The target is the transcriptional antiterminator Rof from Paraglaciecola.

Target sequence: MKCAEQDYIEIACLYKMPIILTLRHGDNVKGVAKDTVYDKHKRECIVLESSTGELSVALTLIQSMQAQEANPHFSLIHFSQ

Starting antibody Fv, numbered sequentially along each chain: VH: EVQLVQSGAEVKKPGSSVKVSCKASGYTFTNHILHWVRQAPGQGLEWIGEIKPKDGTTNYNQKFKDRATLTVDKSTSTAYMELSSLRSEDTAVYYCARFSLNSDTFDLKMIWGQGTLVTVSS VL: DIQMTQSPSSVSASVGDRVTITCKASQGIDGDLAWYQQKPGKSPKLLIYAAISLLSGVPSRFSDSGSGTDFTLTISSLQPEDFATYFCQQFYKNTGTFGGGTKVEIK

In silico complex, binder last:
């Protein structure tokens, strides 16, 4: 993941943006971007929050991130992986 | 309901080719990577490769790269795995599979086809 | 290709035992690892997919650990339904090789 692409992950978390992640295997997951963490396998992950709980997704699994709401930073980011 | 239905068992001679089909239903075919995996009798699992149906992009296990060909027909929602120059050690059950994430419960599953037995014998 | 060396090839255990299965990758895989359970005559079942984690998404007796090249699956208290063969799979950078498997048998 390029530095500019990671910046958008950080922006989404900073502003607690509602997002949709499209994963490498094709499924979508949506939630509010909460933070980035390292998992027990030492991979950087984004934490999403939804009504059913939290999900941690390794950044390398993310194909694209879409903002659910209009904002001045991005609408759709495709990640090089 | 997501389903992967594979073609029936085949008996092949050494040196020939086999083409196994995997018909997908219950989801948008072009949105999910399909994997092909085989298992010889009494043996472990071998990953053959994967295909993105949207654009036909493939990644192969290096062991199979020269003999395996993964394709799709988007109009029929069907994936194909062709293996050429068959040998007796290619006798195995061949599976197509995809990951399935429930976005409400975050449960991740692997959906498998029923498997296709390919027997290679003279 | 990335080779996955799984050990032991089999283990004999009793209900309630702690079982540990290891996989070693021939190079670093950045934690891109999955674990599968397979019973005779059945297709493999995904047990753990390390790229996605939930606060609680697997049976509590199953856990994985490791990084770099060395990974383990632990069953903290073996149950009757856990007698099966277990496989690791790496999925680093669009590859997908499996370990050789570990058969967990009733003692």
């Amino acid at each position: 993941m390029k530095c500019a692409e990671q910046d958008y992950i950080e922006i989404a978390c900073l502003y607690k943006m509602p997002i949709i992640l499209t994963l490498r295997h094709g499924d979508n997951v949506k939630g509010v971007a909460k933070d980035t963490v390292y998992d027990k396998h030492k991979r950087e992950c984004i934490v999403l929050e939804s009504s059913t709980g939290e999900l941690s997704v390794a950044l390398t699994l993310i194909q694209s991130m879409q903002a659910q709401e209009a904002n001045p930073h991005f609408s759709l980011i495709h990640f090089s992986q | 309901e997501v389903q992967l239905v594979q073609s029936g068992a085949e008996v092949k001679k050494p040196g020939s080719s086999v083409k196994v089909s995997c018909k997908a239903s219950g989801y948008t075919f072009t949105n999910h990577i399909l994997h092909w995996v085989r298992q010889a009798p009494g043996q472990g699992l071998e990953w053959i490769g994967e295909i993105k149906p949207k654009d036909g992009t493939t990644n192969y296990n290096q062991k199979f790269k020269d003999r395996a060909t993964l394709t799709v027909d988007k109009s029929t929602s069907t994936a194909y795995m062709e293996l050429s120059s068959l040998r007796s050690e290619d006798t195995a059950v061949y599976y197509c599979a995809r990951f399935s994430l429930n976005s409400d419960t975050f449960d991740l599953k692997m959906i498998w086809g029923q498997g296709t037995l390919v027997t290679v014998s003279s | 290709d990335i080779q996955m060396t799984q050990s032991p090839s089999s283990v004999s255990a009793s209900v309630g035992d702690r079982v540990t299965i290891t996989c070693k990758a021939s190079q670093g895989i950045d934690g891109d690892l999955a674990w599968y359970q397979q019973k005779p005559g059945k297709s493999p079942k995904l047990l753990i997919y390390a790229a996605i984690s939930l606060l609680s998404g697997v049976p509590s007796r199953f856990s994985d650990s490791g990084s770099g090249t060395d990974f383990t699956l632990t069953i903290s208290s073996l149950q009757p339904e856990d007698f099966a063969t277990y496989f690791c799979q790496q999925f680093y950078k669009n590859t997908g090789t499996f370990g050789g498997g570990t058969k967990v048998e009733i003692k």

All structures and binding effects here, however plausible, are computed rather than measured.

## Variant 1: light-chain 30 and 52

Q: Light-chain D30 grazes target R43, and light-chain I52 rests against target L55 and L61. Is predicted binding impaired by swapping D to Y at position 30 together with I to N at position 52?

A: Yes, severely, and no reliable pose emerges. Losing the hydrophobic isoleucine is a plausible cause, but this variant cannot separate the two swaps.

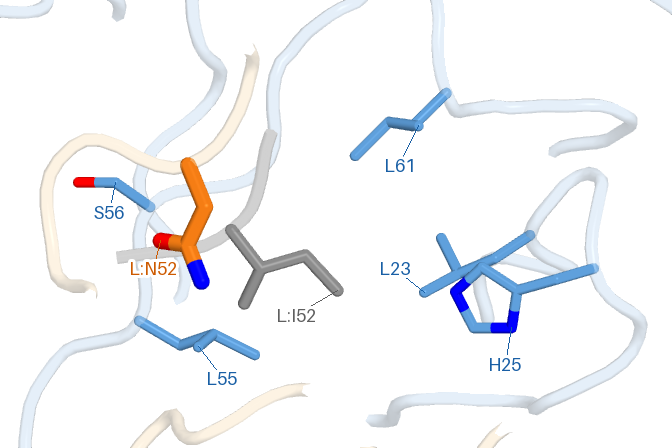
Light-chain I (gray) to N (orange) at position 52, with target L23, H25, L55, S56 and L61 in blue. Only one of the repeated predictions is pictured each time, with dashes for its possible hydrogen bonds; a bond that most other predictions lack is treated as absent in the text.

## Variant 2: heavy-chain 100

Q: Heavy-chain S100 just reaches target D27. True or false: with S to D at position 100, predicted binding falls below that of the starting design.

A: False; it is about the same, and the swap is set aside. The aspartate also only grazes D27. Heavy-chain S103 and F106 gain contacts while heavy-chain H32 and light-chain S67 lose some, perhaps balancing out.

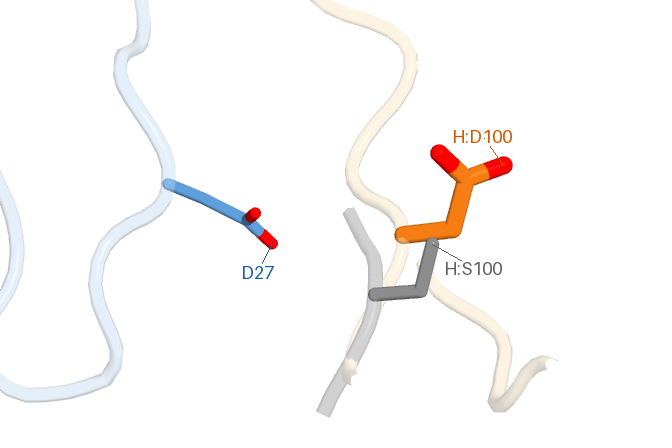
Heavy-chain S to D at position 100, with target D27.

## Variant 3: heavy-chain 101

Q: Heavy-chain L101 lies against target D27 and hydrogen-bonds to it through its own backbone. Does L to H at position 101 make the modelled binder less effective?

A: Yes, far less effective, with no dependable pose. A polar, rigid ring probably fits poorly where leucine sits.

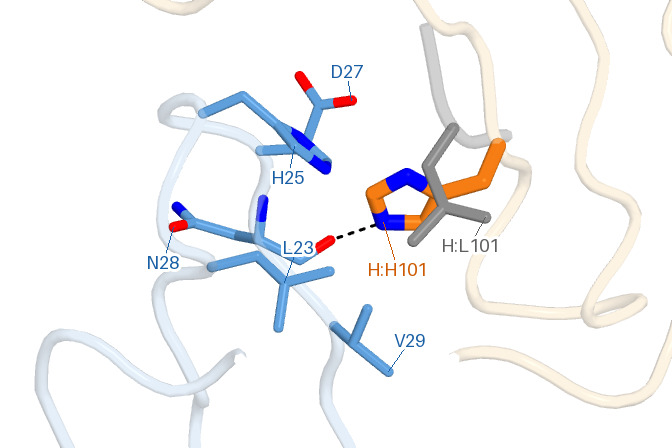
Heavy-chain L to H at position 101, with target L23, D27 and V29.

## Variant 4: heavy-chain 108

Q: Heavy-chain L108 brushes target H25. Statement: L to H at position 108 would impair recognition. True?

A: True, predicted recognition suffers greatly, and the binding pose is uncertain. So slight a contact does not explain the loss; the leucine may help shape its loop.

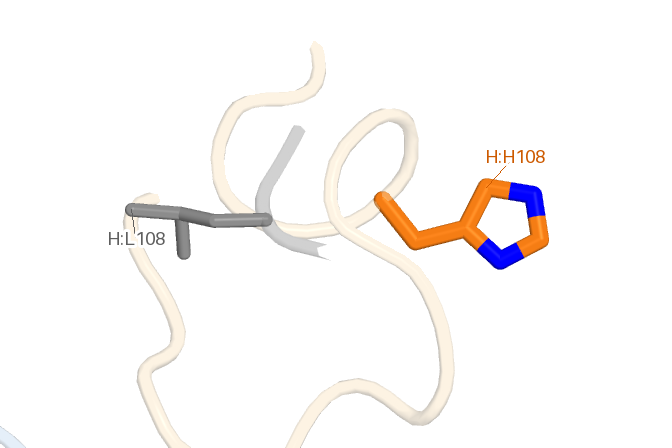
Heavy-chain L to H at position 108, with the old binder overlaid on the new pose and no target residue near enough to draw.

## Variant 5: light-chain 54

Q: Light-chain L54 has only a glancing contact with target E54. Is binding impaired by L to I at position 54?

A: No, predicted binding is preserved, though the swap is not kept. Isoleucine brushes target L55 instead, and such marginal contacts probably contribute little.

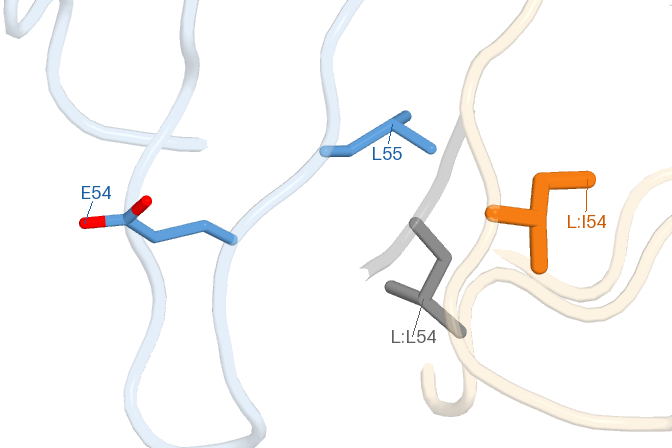
Light-chain L to I at position 54, with target E54 and L55.

## Variant 6: heavy-chain 106

Q: Heavy-chain F106 sits against target V29, E54 and L55. True or false: with F to Y at position 106, the antibody no longer binds as well.

A: False; it is predicted to bind about as well, and phenylalanine stays. Tyrosine hydrogen-bonds to the backbone of target K30 and contacts S50, E54 and L55. The new bond may merely repay the cost of taking its hydroxyl out of water.

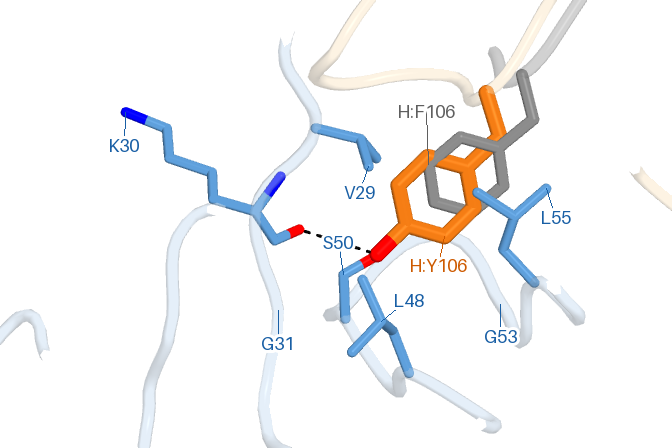
Heavy-chain F to Y at position 106, with target V29, K30, S50 and L55.

## Variant 7: heavy-chain 50

Q: Heavy-chain E50 has no lasting contact with the target. Does E to R at position 50 render the binder less effective?

A: No, it is modelled as about equally effective, and the swap is dropped. Arginine does not engage the target either, which likely explains why reversing the charge matters so little.

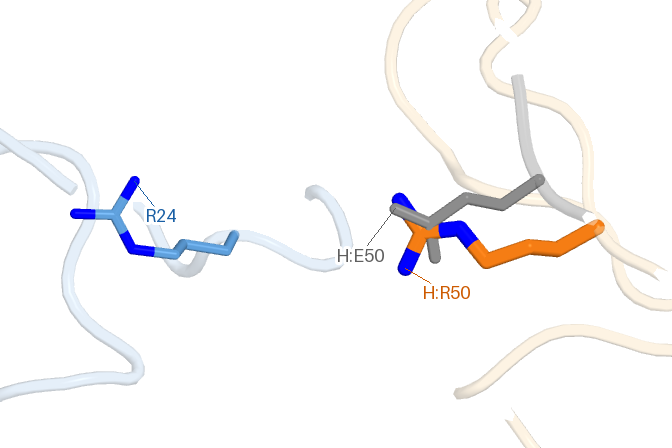
Heavy-chain E to R at position 50, with target R24.

## Variant 8: light-chain 54

Q: Light-chain L54 skims target E54. Statement: L to Y at position 54 would impair recognition. True?

A: Not true; computed recognition stays steady, and leucine remains. Like isoleucine, tyrosine only grazes target L55, suggesting an edge position with room for different shapes.

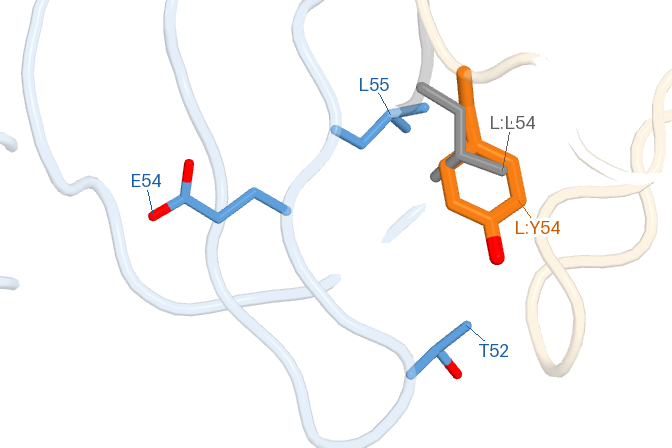
Light-chain L to Y at position 54, with target T52, E54 and L55.

## Variant 9: heavy-chain 100

Q: Heavy-chain S100 lightly touches target D27. Is binding impaired by S to N at position 100?

A: No, it is expected to be preserved, and the swap is not adopted. Asparagine touches D27 just as lightly, while light-chain L54 settles against target L55. The amide apparently adds little.

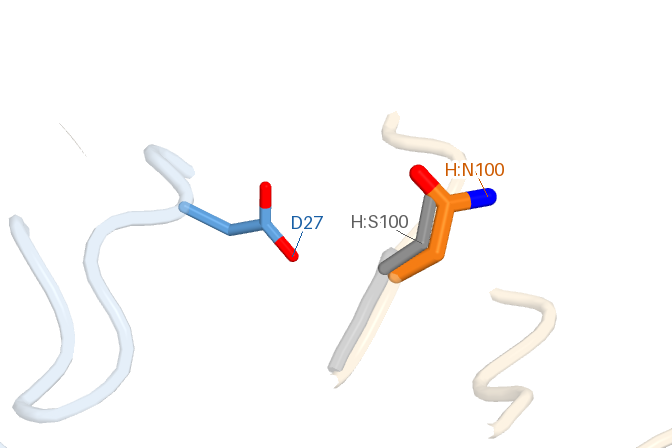
Heavy-chain S to N at position 100, with target D27.

## Variant 10: light-chain 49

Q: Light-chain Y49, a framework residue, leans on target L61. True or false: Y to F at position 49 weakens binding.

A: False; predicted binding is much the same, so the starting design is still the best design so far. Phenylalanine only brushes L61, and light-chain S67 loses contacts, but light-chain L54 meets target L55. The hydroxyl seems dispensable here.

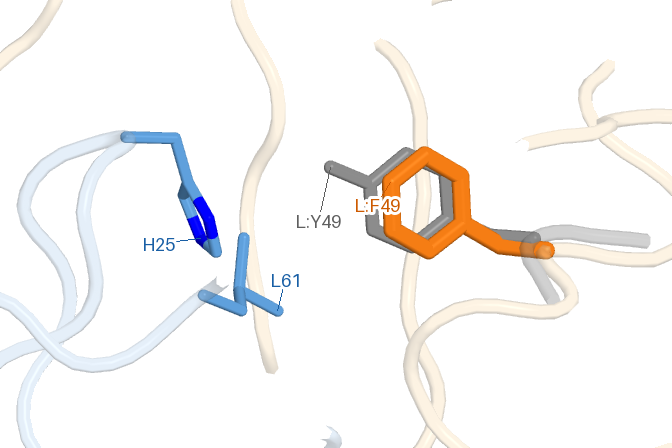
Light-chain Y to F at position 49, with target H25 and L61.

## Variant 11: heavy-chain 100 and light-chain 51

Q: Heavy-chain S100 grazes target D27. Light-chain A51 touches target L61 and shares a backbone hydrogen bond with target A58. Do S to D at position 100 and A to L at position 51 together render the binder less effective?

A: No, it is predicted to be more effective, and both swaps enter the best design so far. Leucine keeps the backbone bond and nestles against target R43, A58 and L61, while the aspartate sits near the like charge of target D27. Among other shifts, heavy-chain S103 gains a hydrogen bond to the backbone of target K30, and light-chain D32 loses its salt bridge to target R43. Since the aspartate alone is neutral in variant 2, leucine's fuller packing is the likelier cause, though the swaps may cooperate.

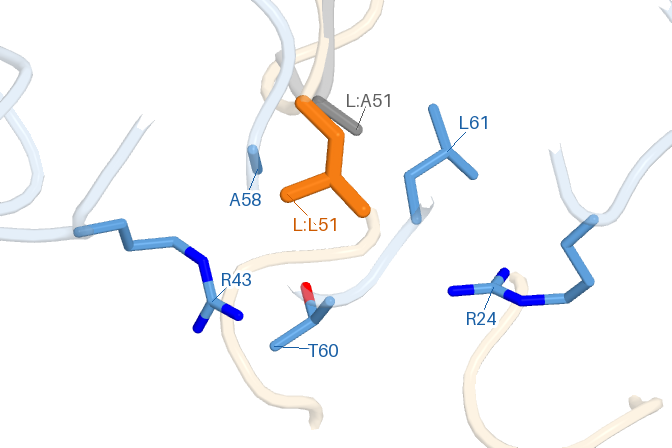
Light-chain A to L at position 51, with target R43, A58 and L61.

## Variant 12: heavy-chain 98

Q: Heavy-chain R98 forms a salt bridge with target D27. Statement: R to S at position 98 would impair recognition. True?

A: True, predicted recognition falls far below that of the best design so far. Serine makes no stable target contact, and light-chain L55 loses its packing against target E54. The missing positive charge probably matters, especially with heavy-chain D100 near target D27.

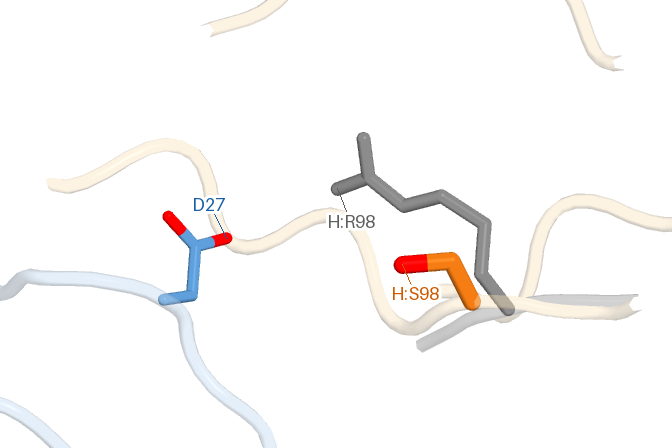
Heavy-chain R to S at position 98, with target D27.

## Variant 13: heavy-chain 106

Q: Heavy-chain F106 now contacts target V29, S50, G53, E54 and L55. Is binding impaired by F to L at position 106?

A: Not at all; predicted binding is enhanced, and the swap is carried forward. Leucine rests on target T52, G53 and L55. The backbone of light-chain A50 gains a hydrogen bond to target R43, while light-chain I52 loses its packing with target L55. A smaller hydrophobic side chain may let the partners seat better, though the contacts alone do not establish this.

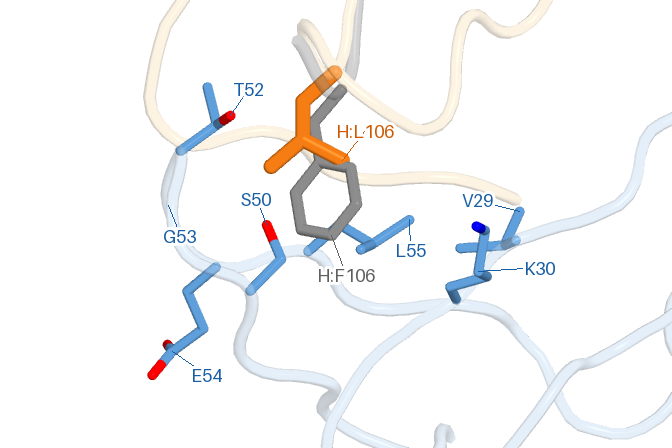
Heavy-chain F to L at position 106, with target V29, T52, G53 and L55.

## Variant 14: heavy-chain 101

Q: Heavy-chain L101 lies against target D27 and V29, its backbone bonded to D27. True or false: with L to N at position 101, the antibody binds less well than the best design so far.

A: True, it is predicted to bind far less well and cannot be placed reliably. Asparagine, like histidine, could still offer the backbone bond, so leucine's nonpolar side chain is probably what counts.

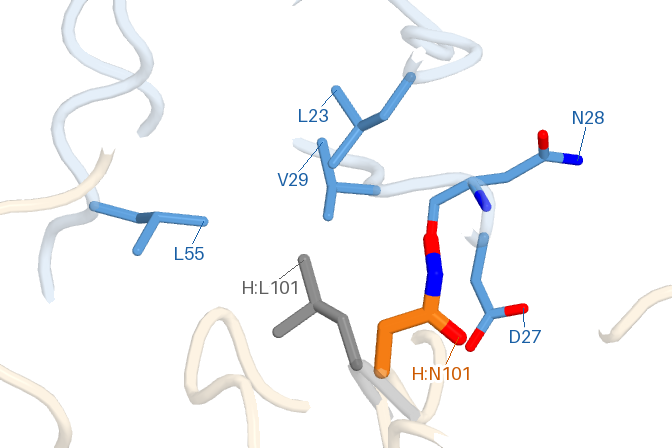
Heavy-chain L to N at position 101, with target L23, D27, V29 and L55.

## Variant 15: light-chain 52

Q: Light-chain I52 presses against target L61. Does I to T at position 52 render the binder less effective?

A: Yes, much less effective in the prediction, with no trustworthy pose. Threonine is branched like isoleucine but smaller and polar, so it likely covers this hydrophobic patch poorly. Variant 1 fits that reading.

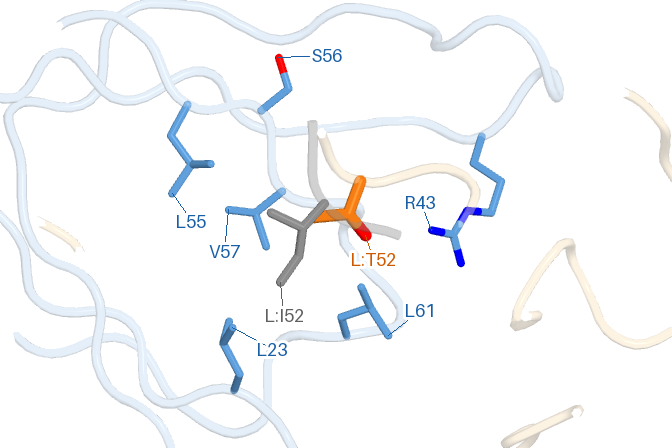
Light-chain I to T at position 52, with target L23, L55, V57 and L61.

## Variant 16: heavy-chain 31

Q: Heavy-chain N31 skims target H25 and G26. Statement: N to S at position 31 would impair recognition. True?

A: Not true; recognition is predicted to improve, and the swap is kept. Serine skims the same residues, but heavy-chain H32 now hydrogen-bonds to both the backbone and side chain of target D27. A smaller neighbor may give that histidine room to align.

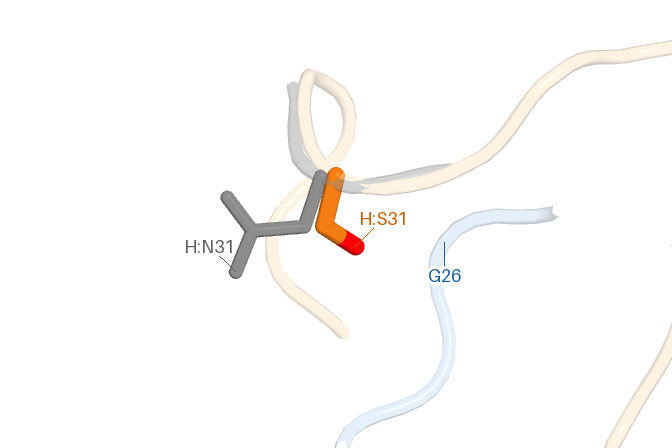
Heavy-chain N to S at position 31, with target G26.

## What this target wants

Variant 16 is the best design overall: VH: EVQLVQSGAEVKKPGSSVKVSCKASGYTFTSHILHWVRQAPGQGLEWIGEIKPKDGTTNYNQKFKDRATLTVDKSTSTAYMELSSLRSEDTAVYYCARFDLNSDTLDLKMIWGQGTLVTVSS VL: DIQMTQSPSSVSASVGDRVTITCKASQGIDGDLAWYQQKPGKSPKLLIYALISLLSGVPSRFSDSGSGTDFTLTISSLQPEDFATYFCQQFYKNTGTFGGGTKVEIK

It carries heavy-chain N to S at position 31, S to D at position 100 and F to L at position 106, plus light-chain A to L at position 51. Its predicted binding is far better than the starting design's, with moderate confidence in the modelled interface.

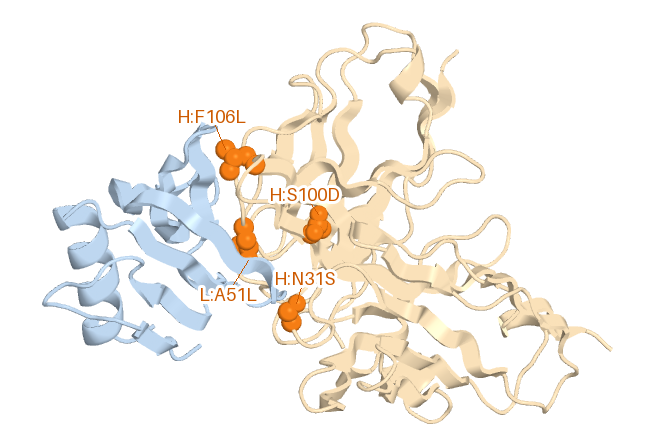
The final complex, with the target pale blue, the binder pale orange and the changed side chains as orange spheres.

Around target D27, the predictions favor a positive arginine at heavy-chain 98, a nonpolar leucine at 101, and a small serine at 31 beside the hydrogen-bonding heavy-chain H32. Over target L55, A58 and L61, they favor aliphatic side chains: leucine at heavy-chain 106, isoleucine at light-chain 52 and probably leucine at light-chain 51. Light-chain 51 and 53 also pair backbones with the target strand at A58 and S56, while light-chain D64, never varied, engages target K40 and H41.

The predictions argue against removing the charge at heavy-chain 98, or putting polar residues at heavy-chain 101, heavy-chain 108 or light-chain 52. The single swaps tried at heavy-chain 50 and 100 and light-chain 49 and 54 make little predicted difference.